The binder covers a largely hydrophobic surface of a Staphylococcus type I site-specific deoxyribonuclease, possibly a single domain of the enzyme. In this 64-residue minibinder, a helix lies against the target's helices and sheet, while a strand pairs with the sheet's edge. All structures and effects on binding are computed, not measured.

Target: MVYQSEFALETEMMEQLKSNGYETVTIRDEQQLLDNFRSILNERHADKLNGHPLTDKEFQRLLTMINGKGIFESARILRDKMSLKRDDESEVYLSFWDTRNWCQNKFQITNQVSVDDTYKARYDVTILINGLPLVQIELKRRGIDINETFNQVMRYRKQNYTGLFHYIQLFIICKYQNNHLYSFEVV

Starting design, the first running best: RRRPSSFLRFLLEEIEEQIRLVFDAPLSARDSDEDDDDPLPLMAEFGFKDDGNDFTVYIILFFF

This is the structural model for those sequences.
């Protein structure tokens, strides 16, 4: 297939991911991202929560525990269980990944996430695992080299102003060009 | 319905392989009170040709 635009390639990628079992979600701001994560967290732990979803205070406490971590500590949090004290003083152990049983994880995709009021960042395709952004995919129609790619990724990590996007472990940058366009320019 | 492109099949397989690497990565050597600077990422580059398109794919992986 010859892709005429970044939008065409992005659309085909979203369709292919959806056909492979990824759930499409719309996330337009940080609050929607947090609502999606909270919903999935409650769903995955429903029996441990004894039918009482996390309260606003409990969820904010969880966010405080996981925000602001470096990339190493974030990777450790994803693999371990986290103890959270509930408002009634009981404890619950929460997990963020199921590393043994892949089918127990919820895989979601969203495109064109706009999470930045300071830097006007827009991400082409984001894969979420259990409501956490873990994979960021950028589609470029030429014009980026390896040094620009590295600098963009490092700036993104350093200036990622939202807590959950610090959990991105994998960046995929696709540069492409249509060979039909080159044949005209050679003349 | 058209068949998915060979590039997209390659990319999806690569994404899943890379996610498994993140899942399985050992968390060693960086658990001390050393500087809190983030580690340098691992970076790979692939060229791929499909249906009149040339793709260059950069994979940047942040794990321990």

Mutations always refer to the binder.

## Design 1

What happens with Arg2Leu, Leu27Val and Leu61Gln?

Result: Predicted affinity holds about level, so the start remains the running best. Val27 keeps the target's Arg79 but loses Arg76, and Gln61 still meets its Leu170. Position 2 had little contact to lose.

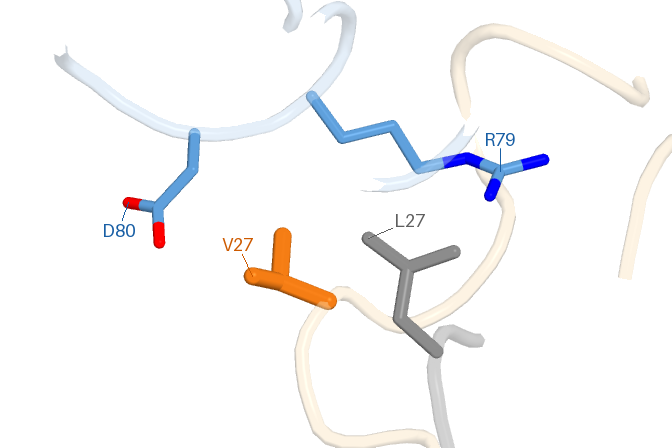
Leu27Val near target Arg79 and Asp80, with the old binder overlaid on the new pose (old side chain gray, new orange, target blue). Only one of the repeated predictions is pictured each time, with dashes for its possible hydrogen bonds; the text goes by what most predictions agree on, which may be fewer bonds.

## Design 2

How do Phe7Leu, Asp38Ser and Ile59Tyr fare?

Result: Predicted affinity decreases. Phe7 lay against the target's Cys174, Asp38 formed a salt bridge with its Arg157, and Ile59 grazed its sheet. Serine cannot supply that charge, but the new pose is too uncertain to assign blame.

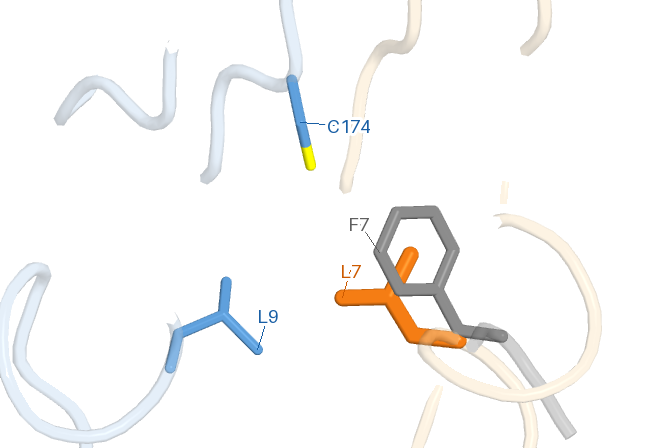
Phe7Leu beside target Leu9 and Cys174.

## Design 3

Do Ile19Phe, Tyr58Val and Ile60Leu help or hurt?

Result: They are expected to hurt, and no reliable pose emerges. Ile19 touched the target's Trp102 and Val135, Tyr58 its Ile146, Thr149 and Ile173, and Ile60 its Val153 and Phe171. The replacements are all hydrophobic, so shape probably matters.

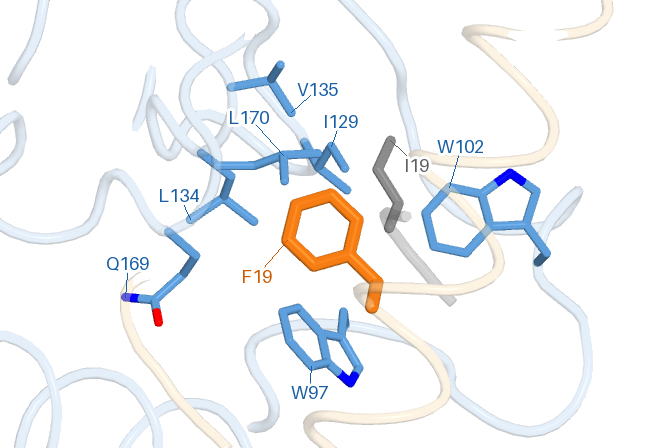
Ile19Phe among target Trp102, Leu134 and Val135.

## Design 4

What about Gln18Arg, Leu27Arg and Asn53Ile?

Result: Predicted affinity increases, and this becomes the running best. Ile53 trades a hydrogen bond to the target's Met1 backbone for packing against Met1, Tyr3 and Tyr176, while Arg18 stays on its Leu170. The added nonpolar contact may outweigh placing Arg27 near the target's like-charged Arg79.

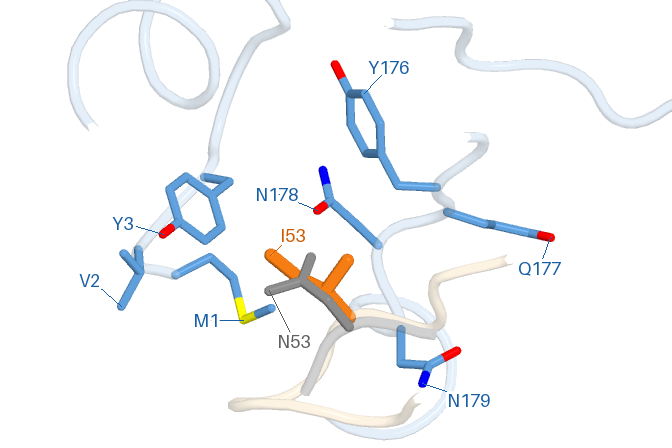
Asn53Ile near target Met1, Tyr3 and Tyr176.

## Design 5

Where do Val22Ile, Phe23Leu and Phe63Pro lead?

Result: They are expected to help, and all carry forward. Pro63 settles against the target's Ile71 and Phe72, whereas Phe63 made only glancing contact. Ile22 and Leu23 touch fewer residues than before but keep the target's Trp97. The loop's closer fit may explain the gain.

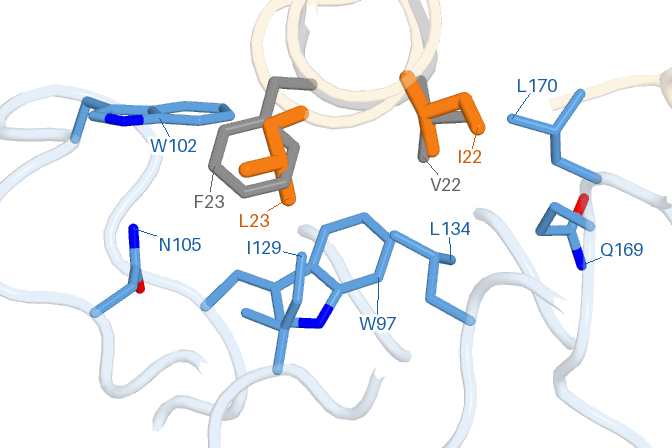
Phe23Leu and Val22Ile by target Trp97 and Trp102.

## Design 6

How does the binder take Tyr58Glu, Phe62Trp and Phe64Leu?

Result: Predicted affinity decreases. Glu58 gains a salt bridge to the target's Lys175 but loses packing on Thr149 and Ile173 and a hydrogen bond to the Ile144 backbone. Trp62 loses the target's Val153, and position 64 stays peripheral. The charge pair apparently cannot repay the lost packing.

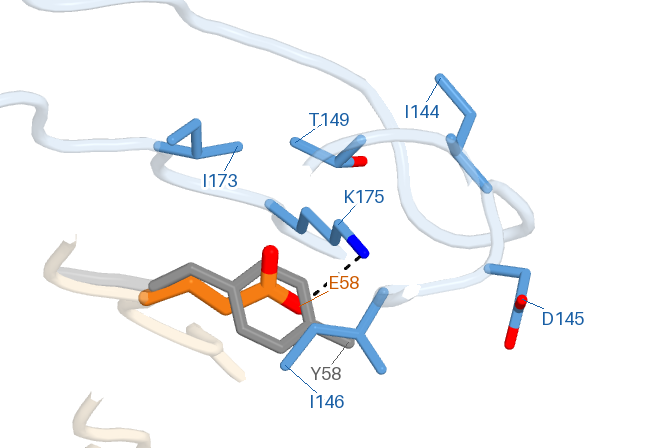
Tyr58Glu near target Thr149, Ile173 and Lys175.

## Design 7

What follows from Leu11Phe, Ile19Asp and Asp51Tyr?

Result: Predicted affinity decreases sharply, leaving no dependable pose. Leu11 was marginal, Asp51 hydrogen-bonded to the target's Met1 backbone, and Ile19 sat against its Leu134 and Val135. Burying aspartate's charge among those nonpolar residues is a likely cost.

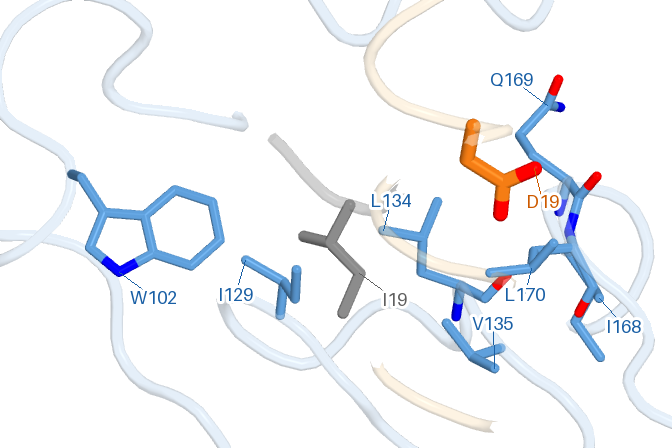
Ile19Asp overlaid on the earlier pose, near target Leu134 and Val135.

## Design 8

And Leu40Met, Val57Gln and Tyr58Lys?

Result: These are expected to hurt badly, and the binder cannot be placed reliably. Leu40 touched the target's Phe150 and Val57 its Cys174. The strand turns more polar, and Lys58 could be repelled by the target's Lys175.

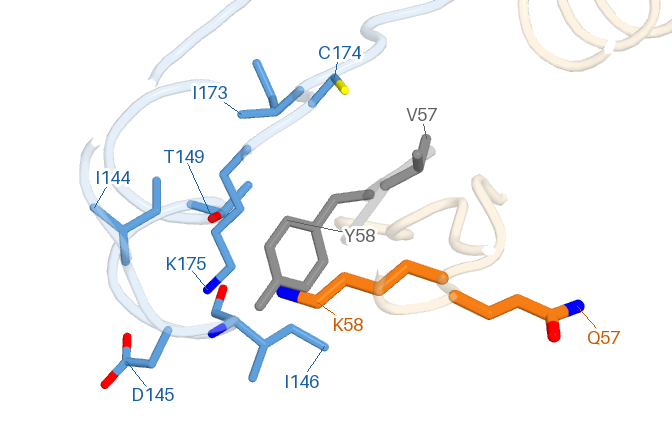
Tyr58Lys and Val57Gln overlaid on the earlier pose, near target Ile173, Cys174 and Lys175.

## Design 9

What do Leu8Tyr, Leu40Met and Phe62Leu do?

Result: Predicted affinity barely moves, and design 5 stays. Tyr8 swaps the target's Leu9 for Gln16, and Met40 leaves its Phe150. Leu62 loses the target's Ile71 and Val153 but keeps Met154, Arg157 and Phe171, suggesting that a ring is dispensable here.

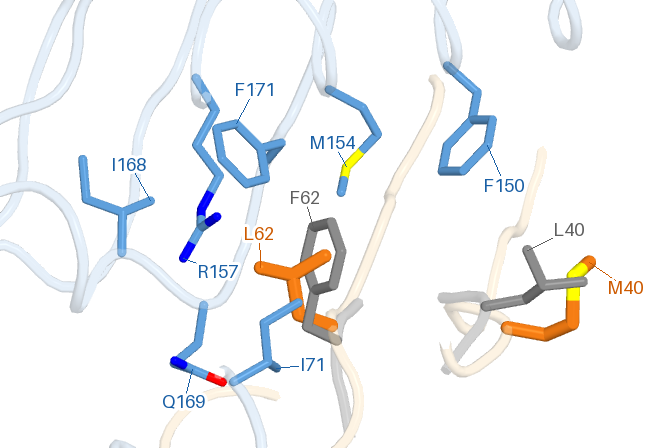
Phe62Leu and Leu40Met near target Phe150, Met154 and Phe171.

## Design 10

How do Leu12Ala, Leu23Gln and Tyr58Glu turn out?

Result: A large decrease in affinity is predicted, with no trustworthy pose. Leu12 rested on the target's Gln16 and Leu17, and Leu23 on its Trp97 and Trp102. Along with removing the Tyr58 ring, these mutations plausibly strip too much hydrophobic surface.

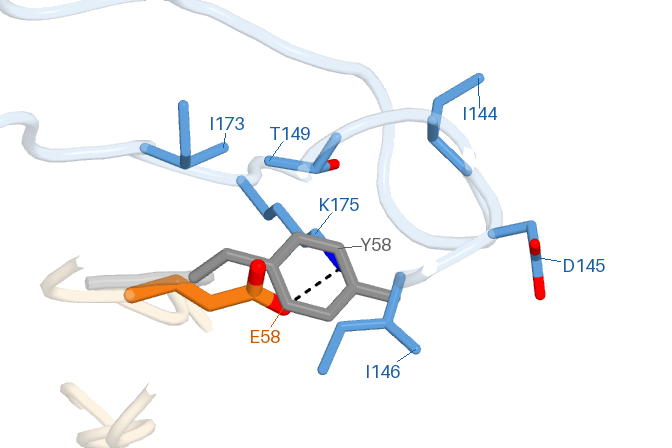
Tyr58Glu beside target Ile146, Ile173 and Lys175.

## Design 11

What comes of Ser5Tyr, Arg20Leu and Thr56Pro?

Result: They are expected to hurt greatly, and the pose is uncertain. Ser5 hardly reached the target, Arg20 lay on its Trp102, and Thr56 paired backbones with its Lys175. Proline lacks an amide hydrogen and may disrupt that pairing.

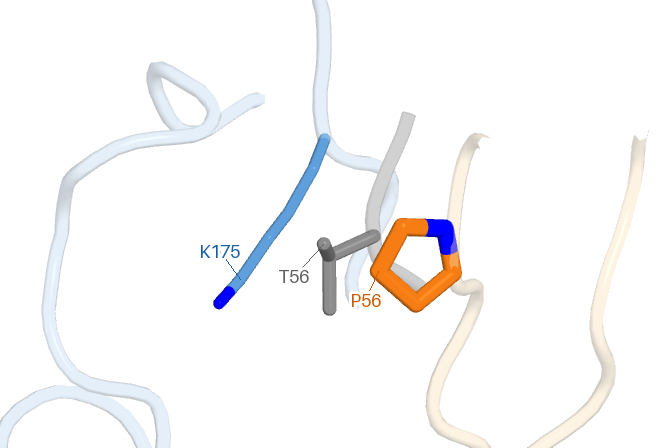
Thr56Pro opposite target Lys175.

## Design 12

Do Leu23Tyr, Pro26Val and Leu61Ile help or hurt?

Result: They are expected to help, giving a new running best. Tyr23 keeps the target's Trp97 and Trp102 and adds hydrogen bonds to the backbone of Asp98, Thr99 and Trp102. Unlike proline, Val26 engages the target's Leu78, Arg79 and Trp97, while Ile61 stays on its Leu170. Either new set of contacts could contribute.

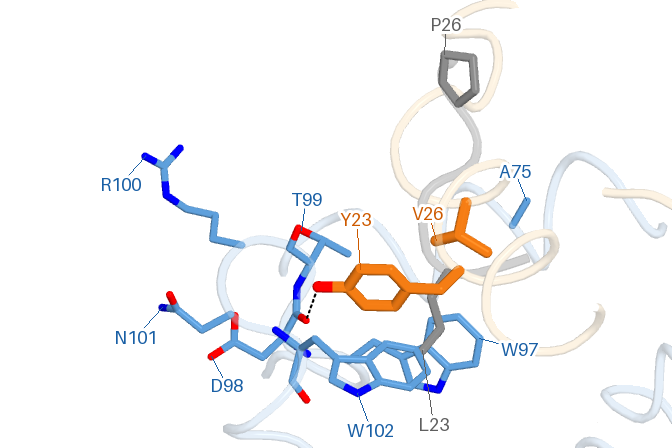
Leu23Tyr and Pro26Val near target Trp97, Thr99 and Trp102.

## Design 13

What about Arg30Leu, Pro41Ile and Phe62Tyr?

Result: Predicted affinity decreases steeply. Leu30 finds the target's Arg79 and Thr99 but loses a backbone hydrogen bond to Arg76. Ile41 loosens from the target's Phe150, and Tyr62 loses its Ile71. The added hydroxyl may suit this mostly nonpolar pocket poorly.

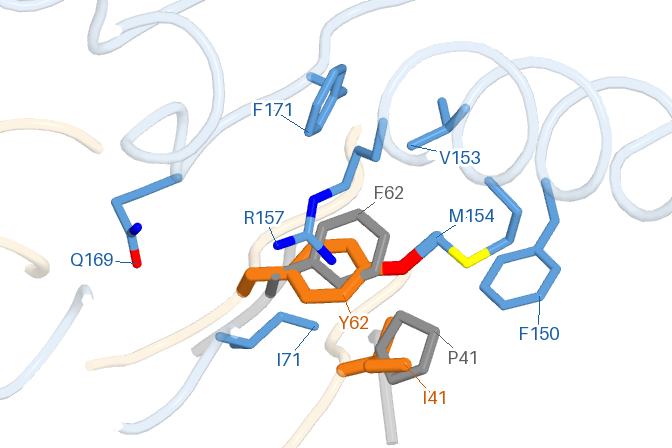
Phe62Tyr and Pro41Ile near target Ile71, Phe150 and Phe171.

## Design 14

How do Arg2Glu, Pro4Lys and Ala29Val fare?

Result: Little change in affinity is predicted, so design 12 stays. Val29 adds the target's Arg76 to existing contacts with Ala75 and Arg79. Lys4 loses the target's Gln16 and Glu2 makes no lasting contact, so the binder's tip seems tolerant.

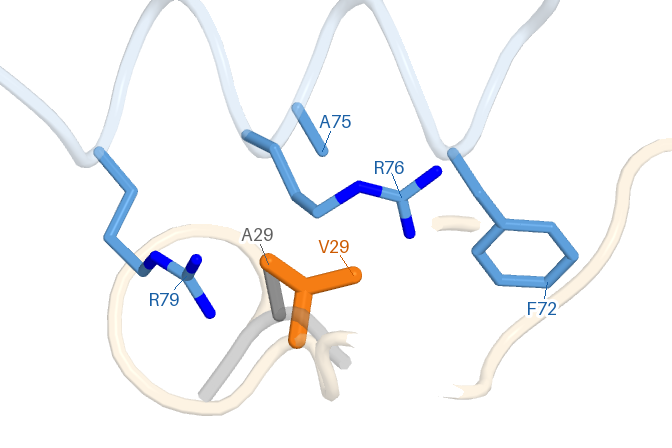
Ala29Val near target Ala75, Arg76 and Arg79.

## Design 15

Where do Met43Ala, Phe55Leu and Phe64Met lead?

Result: Predicted affinity decreases. Ala43 no longer reaches the target's Phe150, Met64 loses the Leu78 contact that Phe64 now makes, and Leu55 stays on the target's Tyr176. Smaller side chains probably cover these hydrophobic patches less fully.

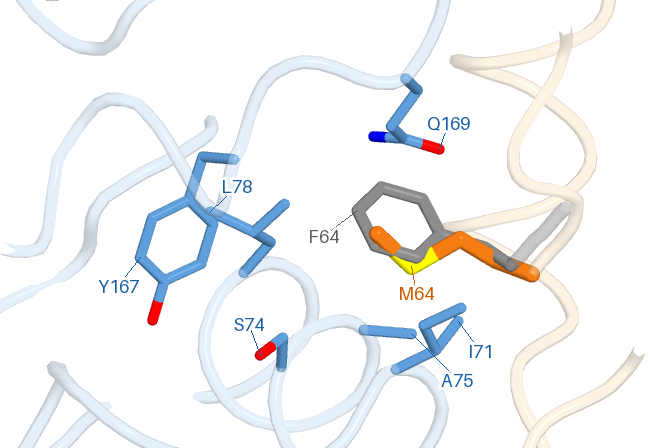
Phe64Met near target Ile71, Ala75 and Leu78.

## Design 16

What happens with Arg20Lys, Pro41Leu and Phe55Leu?

Result: They are expected to hurt severely. The new residues still touch the target's Trp102, Phe150 and Tyr176, respectively, so their contacts do not explain the drop. Elsewhere, the binder's Asp38 leaves the target's Gly70 and Ile71, perhaps because Pro41 shaped that loop.

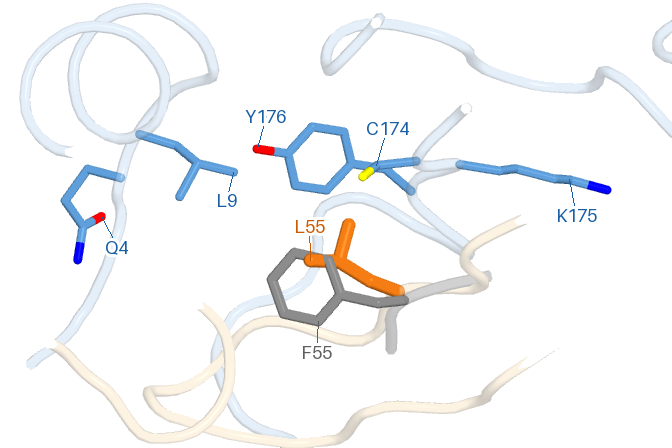
Phe55Leu near target Leu9, Cys174 and Tyr176.

## Design 17

What do Arg3His, Phe7Arg and Glu45Ala do?

Result: Predicted affinity decreases. Position 7 gives up the target's Cys174 for Glu12 and Gln16, while positions 3 and 45 lose only faint contacts. With design 2, this hints that phenylalanine fits better beside the cysteine.

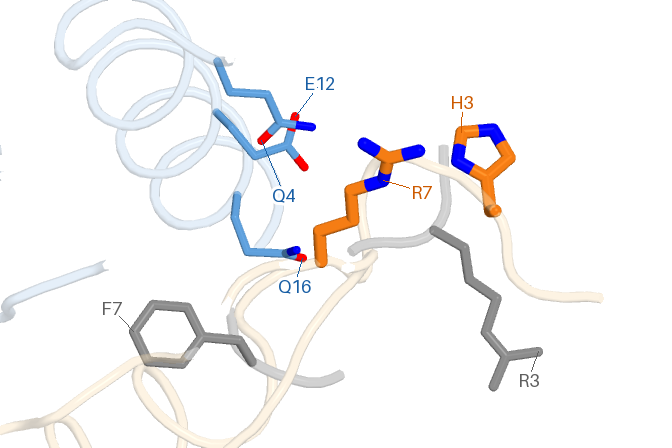
Phe7Arg and Arg3His near target Glu12 and Gln16, with the old binder overlaid on the new pose.

## Design 18

How do Ile19Lys, Val26Tyr and Asp33Val turn out?

Result: Predicted affinity decreases sharply. Lys19 hydrogen-bonds to the target's Tyr22 but abandons Ile127, Leu134 and Val135. Tyr26 adds the target's Ala75 and Gln169, and position 33 stays marginal. Lost hydrophobic packing at 19 is the likeliest cause.

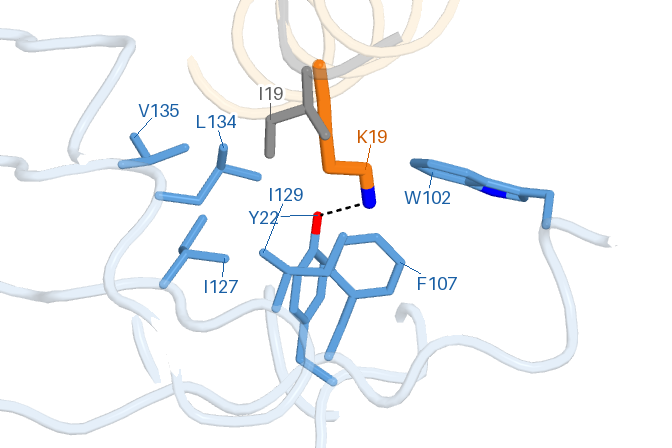
Ile19Lys near target Tyr22, Ile127, Leu134 and Val135.

## What the target wants

Design 12 is the overall best, combining the mutations of designs 4, 5 and 12. Its modelled interface is confident, and its predicted affinity is far above the start's.

Final design: RRRPSSFLRFLLEEIEERIRLIYDAVRSARDSDEDDDDPLPLMAEFGFKDDGIDFTVYIIIFPF

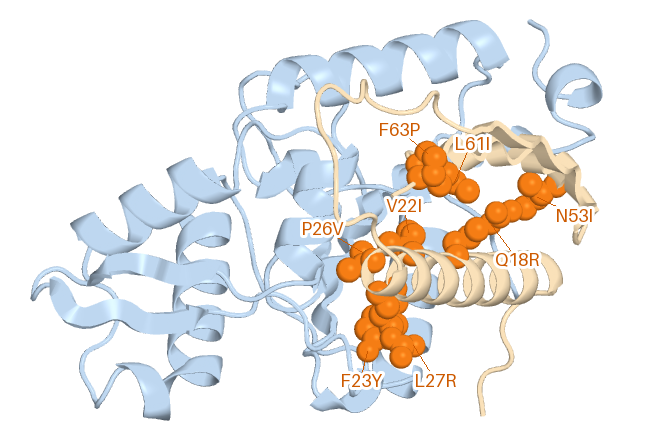
The final complex, with the target pale blue, the binder pale orange and side chains that differ from the start as orange spheres.

Because mutations came in groups, individual preferences are inferences. Along the binder's helix, the predictions favor hydrophobic side chains at 7, 12, 15 and 26, and especially isoleucine at 19, facing the target's Leu134 and Val135. They also favor Arg20 on the target's Trp102, and Tyr23, which both packs between tryptophans and hydrogen-bonds to nearby backbone.

Along the strand, they favor unbroken backbone pairing with the target's Gln169 to Asn179, nonpolar residues at 53, 57 and 60, Phe55 and Tyr58. Around it, Pro41, Met43 and phenylalanine or leucine at 62 suit the target's helix bearing Phe150 and Met154.

The predictions argue against charge at 19 or 58, proline within the paired strand, tyrosine or tryptophan at 62, and trading hydrophobic packing for a lone polar contact.